# Side-chain swaps in a nanobody against a bacterial MIP18 family-like protein

The starting design was a nanobody (VHH) that could not be placed with confidence on its target, a bacterial MIP18 family-like domain-containing protein.

Target sequence: MAEPLVTEEDIREALMDVIDPELGFNIVDLGLVYGITVEDGRVEIVMTTTTPGCPATHYLQEGTRERARAVPGVKDVDVTVVWSPPWTPDMMSDRAKRFFGLLEG

Starting design: QLQLVESGGGLVQAGGSLRLSCTASGFALLMGWFRQGPGKEREFVASIRVLAGVTYYADSVKGRFTISRDNAKNTLYLQMNSLKSEDTAVYYCAAAIGAKSYYGLAEEDYDYWGKGTRVTVSS

Computed backbone of the complex, before any changes:
Amino acid sequence: MAEPLVTEEDIREALMDVIDPELGFNIVDLGLVYGITVEDGRVEIVMTTTTPGCPATHYLQEGTRERARAVPGVKDVDVTVVWSPPWTPDMMSDRAKRFFGLLEG
Amino acid sequence: QLQLVESGGGLVQAGGSLRLSCTASGFALLMGWFRQGPGKEREFVASIRVLAGVTYYADSVKGRFTISRDNAKNTLYLQMNSLKSEDTAVYYCAAAIGAKSYYGLAEEDYDYWGKGTRVTVSS
């Protein structure tokens, strides 16, 4: 049987289930996912937190890895947390901006 | 290009209260208050993580000062109670759009500064 082909979009959609426990919103809409690379079922994710030294960093990294690993067709996941470039509020989607009351004029 | 304007400073007797305000021209992820007493280096007073509402205080002001933010008005506050002569200083509002550290304890953690508001506590 052919294995399903997993794509970057499949991973990105799945990561919308991963919630930042400090902010209460998913990491994709928050703009915390800087990059996703998928090759032959191997997934590399580069992500950030809104601030270096956030107490939830390891929890988010582990939660991201686990959620991506659960996507059908994924064989291995590597998650790297970076703080360069620094996160800014402009990286949030319109949905996240509305949630926090920032989408105005 | 974030602009910060403080207000609310003045003369107050020891044991009294003041509330400082800082109006920001835009969003910042981390905001804080610093103060500089006569002949002293500027020192950290309090900080707030704007989205989460998490606060942190210098030991010298814990229990007496409260940092807060009005989400609707984009305004940062410092409620100062039980004021002491040691609290006499110019108080500065500070902000970082993208925060460089979680707690914001150092001046280098902030990119934008107000011009300050003077608080004088008389005995």

All structures, and all verdicts on whether a swap helped or hurt binding, were computed rather than measured. Residues are numbered sequentially along each chain, not by an antibody scheme. Each variant was built on and compared with the reference, the best design up to that point.

## 1. I97V and Y102D

With I97V and Y102D in place, the target was predicted to be engaged worse than by the starting design. Both swaps lay in CDR3, the nanobody's third binding loop: one shortened an aliphatic side chain, and the other exchanged an aromatic ring for a negative charge. Neither design had a reliable pose, so contacts could not explain the decline.

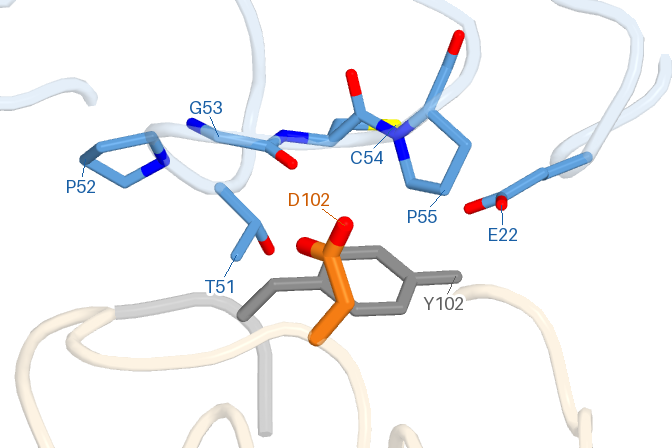
Y102D near target Glu22 and Thr51 to Pro55, with the old side chain gray, the new one orange and target residues blue. Here and below, any dashes link polar atoms that lie close in one sampled model; only those that persist from model to model count as bonds in the text.

## 2. R49G and S101Y

With R49G and S101Y, the binder ranked below the reference in predicted binding. The swaps removed a long, positive side chain from CDR2 and added a bulky ring to CDR3. The pose remained uncertain, and neither was kept.

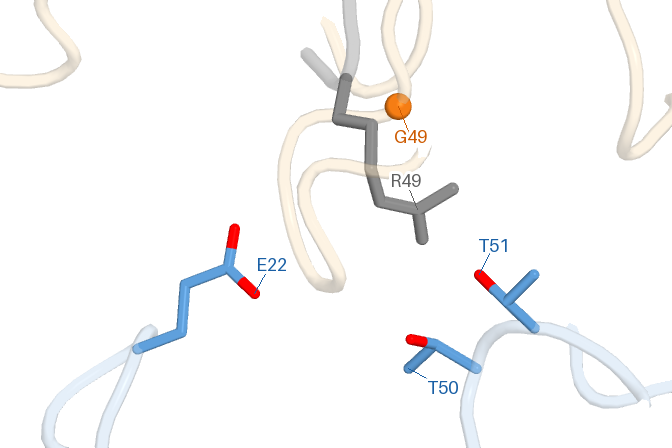
R49G beside target Glu22, Thr50 and Thr51.

## 3. A52N and Y102N

The A52N/Y102N mutant was expected to bind less avidly than the reference. Polar amides replaced a methyl group in CDR2 and an aromatic ring in CDR3. No dependable interface emerged to show which mattered.

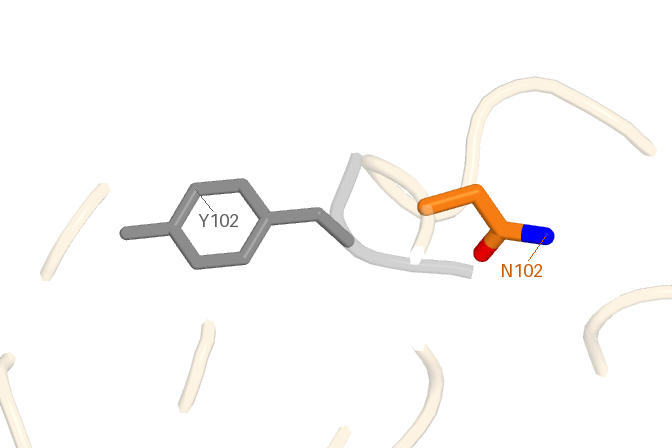
Y102N with the old binder laid onto the new pose and no target residue close enough to draw.

## 4. A52R, S101E and Y103V

With A52R, S101E and Y103V, modelled engagement of the target was poorer than the reference's. Two small side chains became larger and charged, while a CDR3 tyrosine shrank to valine. The nanobody still had no clear placement, and the starting design remained the reference.

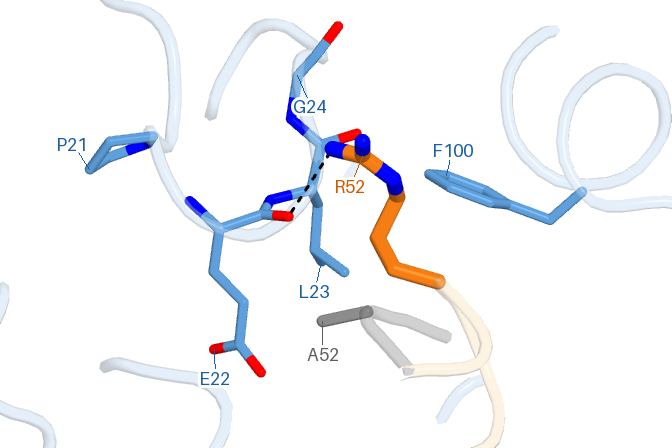
A52R near target Pro21 to Gly24 and Phe100.

## 5. F27W and G98A

With F27W and G98A, the design was predicted to rank above the reference as a binder. It now had a defined pose, in which Trp27 of CDR1 rested against target Leu102. Ala98 of CDR3 made no lasting contact with the target, although replacing glycine may have stiffened the loop. The effects could not be separated, and both swaps entered the new reference.

In this pose, binder Arg49 formed a salt bridge with target Glu22, hydrogen-bonded to Thr50 and Thr51, and lay against the latter. Binder Tyr102 hydrogen-bonded to the same glutamate and packed against it and target Thr51, Cys54 and Pro55, all in loops.

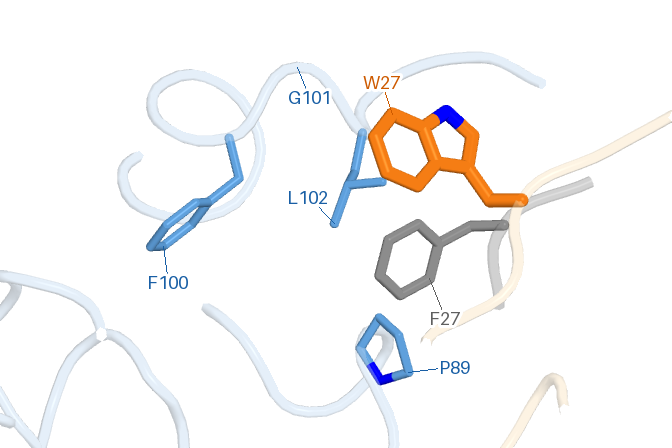
F27W among target Pro89, Phe100, Gly101 and Leu102.

## 6. R49Y and A99V

The R49Y/A99V mutant was expected to bind far less avidly than the reference. Tyrosine could not reproduce Arg49's charge pairing with target Glu22, and valine added branching where binder Ala99 had met target Thr51. Either change may have contributed to the loss of a clear pose.

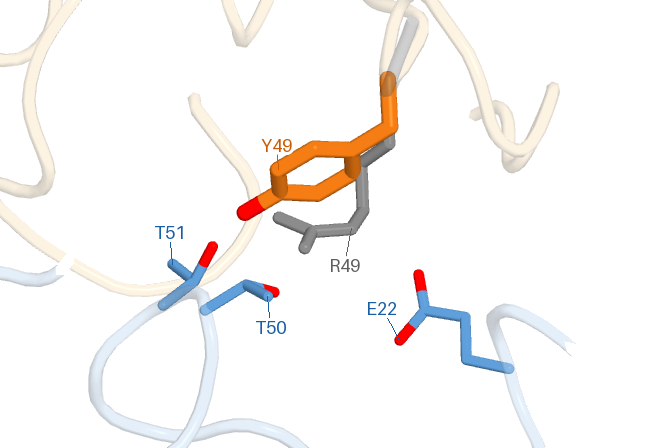
R49Y by target Glu22, Thr50 and Thr51, with the variant laid onto the earlier design's pose.

## 7. W27F and R49G

With W27F and R49G in place, computed engagement was worse than for the reference. The ring that had touched target Leu102 became smaller, and glycine left no side chain to reach target Glu22, Thr50 or Thr51. The pose became uncertain. Losing the arginine was a plausible cause, consistent with variants 2 and 6, though it was never tested alone.

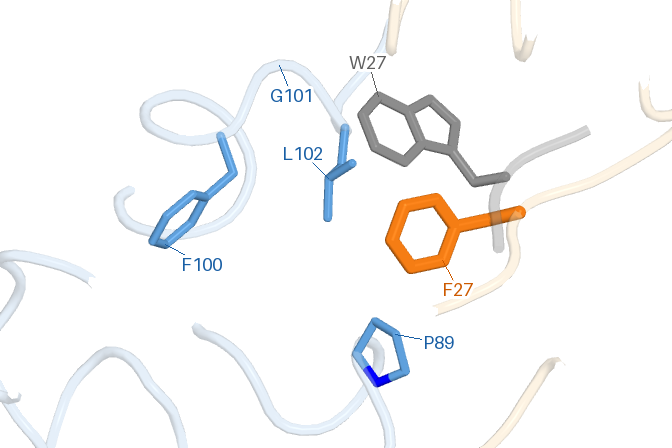
W27F near target Pro89, Phe100, Gly101 and Leu102.

## 8. A52V and Y102N

With A52V and Y102N, the binder fell below the reference in the predicted ranking. Binder Ala52 had sat against target Glu22, where valine would need more room. Asparagine was probably too short to span target Glu22 and Pro55 as Tyr102 had, but no trustworthy pose was available to confirm this.

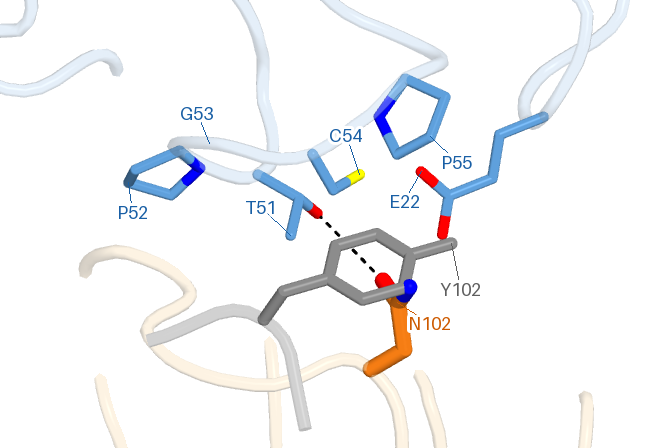
Y102N beside target Glu22 and Thr51 to Pro55.

## 9. S101M and Y102T

The S101M/Y102T mutant was predicted to bind far more weakly than the reference. Binder Ser101 had only grazed target Thr51, whereas Tyr102 had offered both a broad packing surface and a hydrogen bond. Threonine retained a hydroxyl without the ring's reach, which may explain why the variant could not be placed, although the longer methionine could also have interfered.

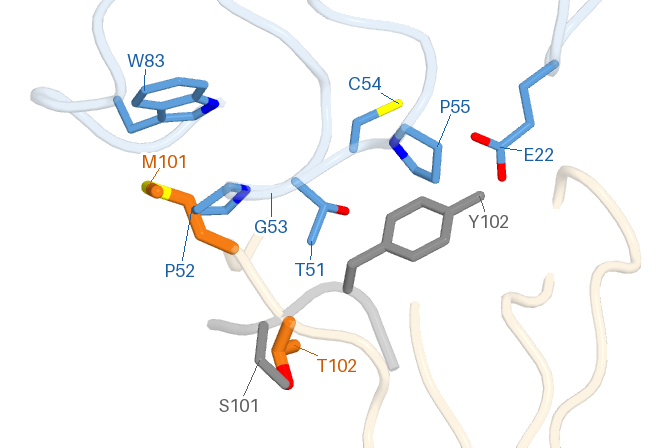
Y102T and S101M near target Glu22, Thr51 to Pro55 and Trp83, with the variant laid onto the earlier design's pose.

## 10. S101Q and Y102H

With S101Q and Y102H, the target was engaged less well in the model than by the reference. Glutamine lengthened a side chain at the edge of the interface. Histidine kept a ring, but a smaller, more polar one that perhaps suited target Cys54 and Pro55 less well. The new contacts were unresolved.

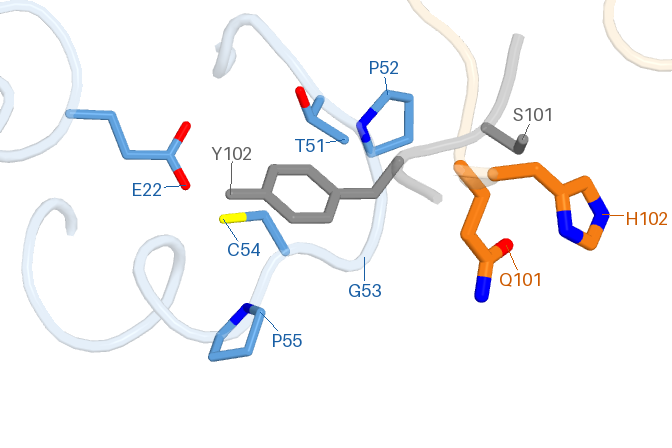
Y102H and S101Q alongside target Glu22 and Thr51 to Pro55.

## 11. A52H and Y102Q

With A52H and Y102Q, the design ranked below the reference as a predicted binder. Both original residues had touched target Glu22, and the swaps put a ring where a methyl had fitted and a flexible amide where a ring had lain. No firm pose resulted, and variant 5 remained the reference.

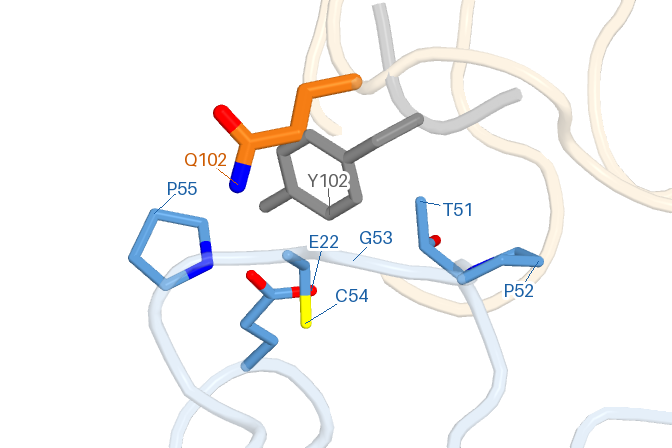
Y102Q next to target Glu22 and Thr51 to Pro55.

## 12. W27F, L51F and A52S

The W27F/L51F/A52S mutant was expected to bind far more avidly than the reference. Binder Phe27 kept the contact with target Leu102 and also reached Pro89 and Phe100, both in helices. In CDR2, Leu51 had touched target Trp87 and Phe100, whereas Phe51 lay against Glu22, Leu23 and Phe100. Binder Ser52 met target Glu22, as alanine had.

Elsewhere, binder Leu29 gained contact with target Leu23, and binder Ile97 with target Pro89. Binder Arg49 lost its hydrogen bond to target Thr50, and binder Tyr102 no longer bonded to or touched target Glu22. Broader hydrophobic packing apparently outweighed these losses, though no single swap could be credited. All three were carried into the new reference.

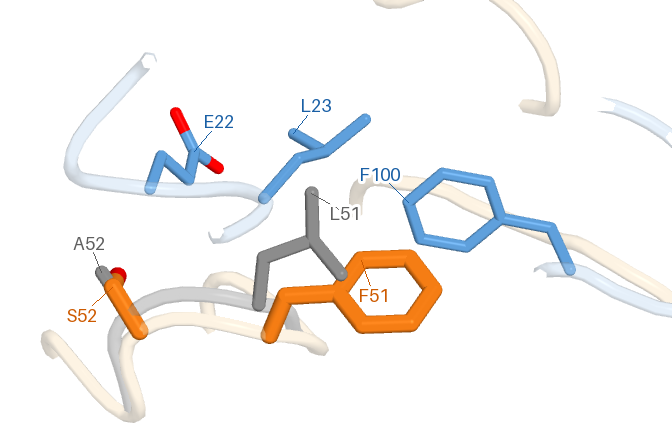
L51F and A52S by target Glu22, Leu23 and Phe100, with the old binder laid onto the new pose.

## 13. R49N and Y102F

With R49N and Y102F in place, predicted engagement was far worse than for the reference. Short, neutral asparagine could not preserve Arg49's salt bridge to target Glu22 and might not have reached Thr51. Phenylalanine kept the ring that had covered target Cys54 and Pro55, dropping only the hydroxyl. The arginine swap was chemically more drastic, but either could have unsettled the pose.

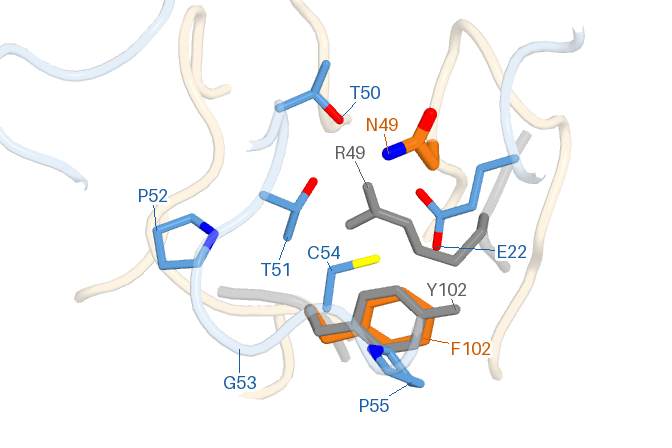
Y102F and R49N near target Glu22 and Thr50 to Pro55.

## 14. F51M, I97L and S101G

With F51M, I97L and S101G, the binder was computed to rank far below the reference. A flexible chain replaced the ring against target Glu22, Leu23 and Phe100, and leucine changed the shape presented to target Pro89. Glycine may have loosened CDR3 where Ser101 had brushed target Thr51 and Pro52. The variant lacked a reliable pose, hinting that shape and rigidity mattered as well as hydrophobicity.

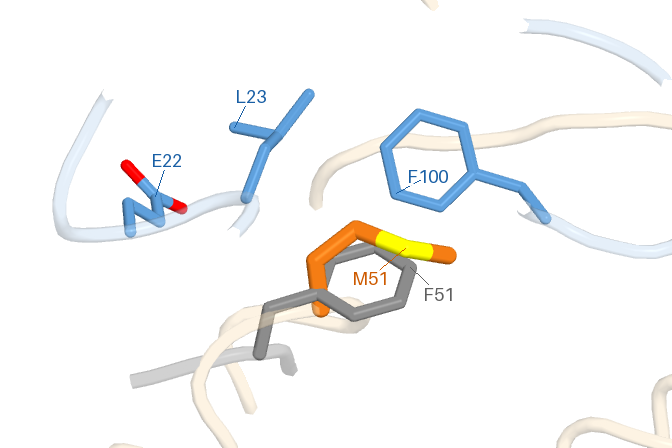
F51M beside target Glu22, Leu23 and Phe100.

## 15. F51R, S52T and Y102F

The F51R/S52T/Y102F mutant was predicted to bind much less avidly than the reference. Although target Glu22 was nearby, Arg51 brought a charge to a position that had also faced nonpolar Leu23 and Phe100, a likely mismatch. Threonine added bulk beside that glutamate, and the ring over target Cys54 and Pro55 again lost its hydroxyl. With the placement uncertain, these effects could not be separated.

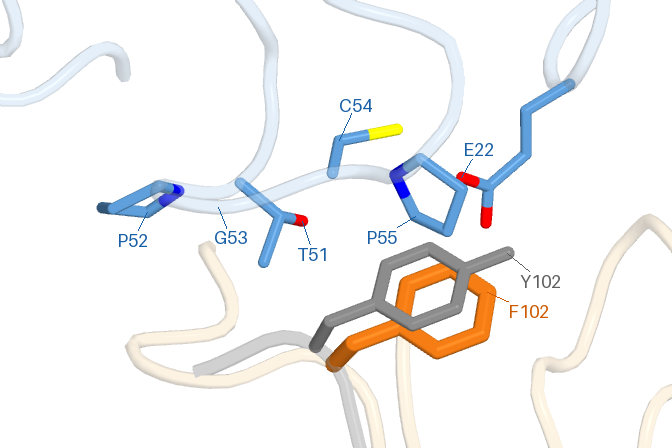
Y102F by target Glu22 and Thr51 to Pro55.

## 16. I97M and Y102I

With I97M and Y102I, modelled engagement fell far short of the reference's. Binder Ile97 had rested on target Pro89, and binder Tyr102 on target Cys54 and Pro55. Both replacements were hydrophobic, yet no clear pose survived. Flat aromatic rings often stack well on proline, an arrangement that isoleucine at position 102 probably could not imitate.

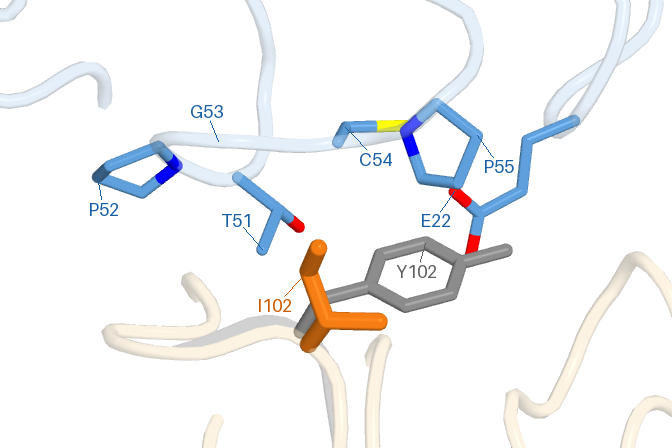
Y102I near target Glu22 and Thr51 to Pro55.

## 17. S52A and A98T

With S52A and A98T, the binder ranked above the reference in predicted binding. Binder Ala52 stayed against target Glu22, suggesting that the serine hydroxyl was dispensable. Binder Ala98 had only skimmed target Trp87, Thr88 and Pro89, whereas the larger Thr98 settled against Thr88 and Pro89. This closer fit was a plausible source of the gain, although it was not isolated. Both swaps were kept.

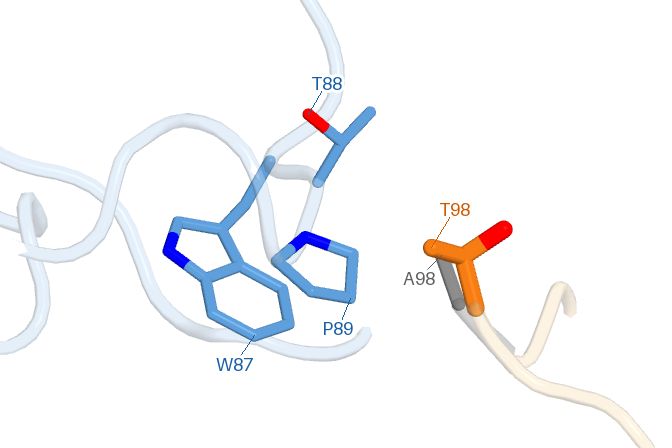
A98T beside target Trp87, Thr88 and Pro89.

## The best design and what the target favored

Variant 17 was the best overall, ranking far above the start in predicted binding, with an interface modelled at moderate confidence. Because positions 27 and 52 had reverted, it differed from the start only by L51F and G98T.

Final design: QLQLVESGGGLVQAGGSLRLSCTASGFALLMGWFRQGPGKEREFVASIRVFAGVTYYADSVKGRFTISRDNAKNTLYLQMNSLKSEDTAVYYCAAAITAKSYYGLAEEDYDYWGKGTRVTVSS

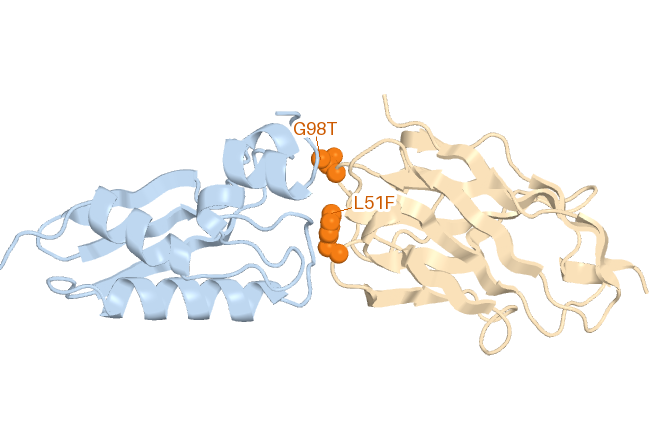
The final complex, with the target pale blue, the binder pale orange and side chains that differ from the start as orange spheres.

The predictions favored a binder that covered the target's hydrophobic residues with well-fitting side chains. In the final model, binder Phe27 met target Pro89, Phe100 and Leu102, and binder Phe51 met target Leu23 and Phe100. Branched side chains completed this surface: binder Leu29 on target Trp87, Ile97 on target Pro89, and Thr98 on target Thr88 and Pro89.

Along the target's loops, the predictions favored a long, positive Arg49 to pair with target Glu22 and hydrogen-bond to Thr51. They also favored a tyrosine at binder position 102 over target Cys54 and Pro55, and a small alanine or serine at binder position 52.

They disfavored variants that replaced the binder's Arg49, Ile97 or Tyr102, put methionine or arginine at position 51, or enlarged position 52 beyond serine. Those swaps always came with others, so each caution is an inference from combined changes.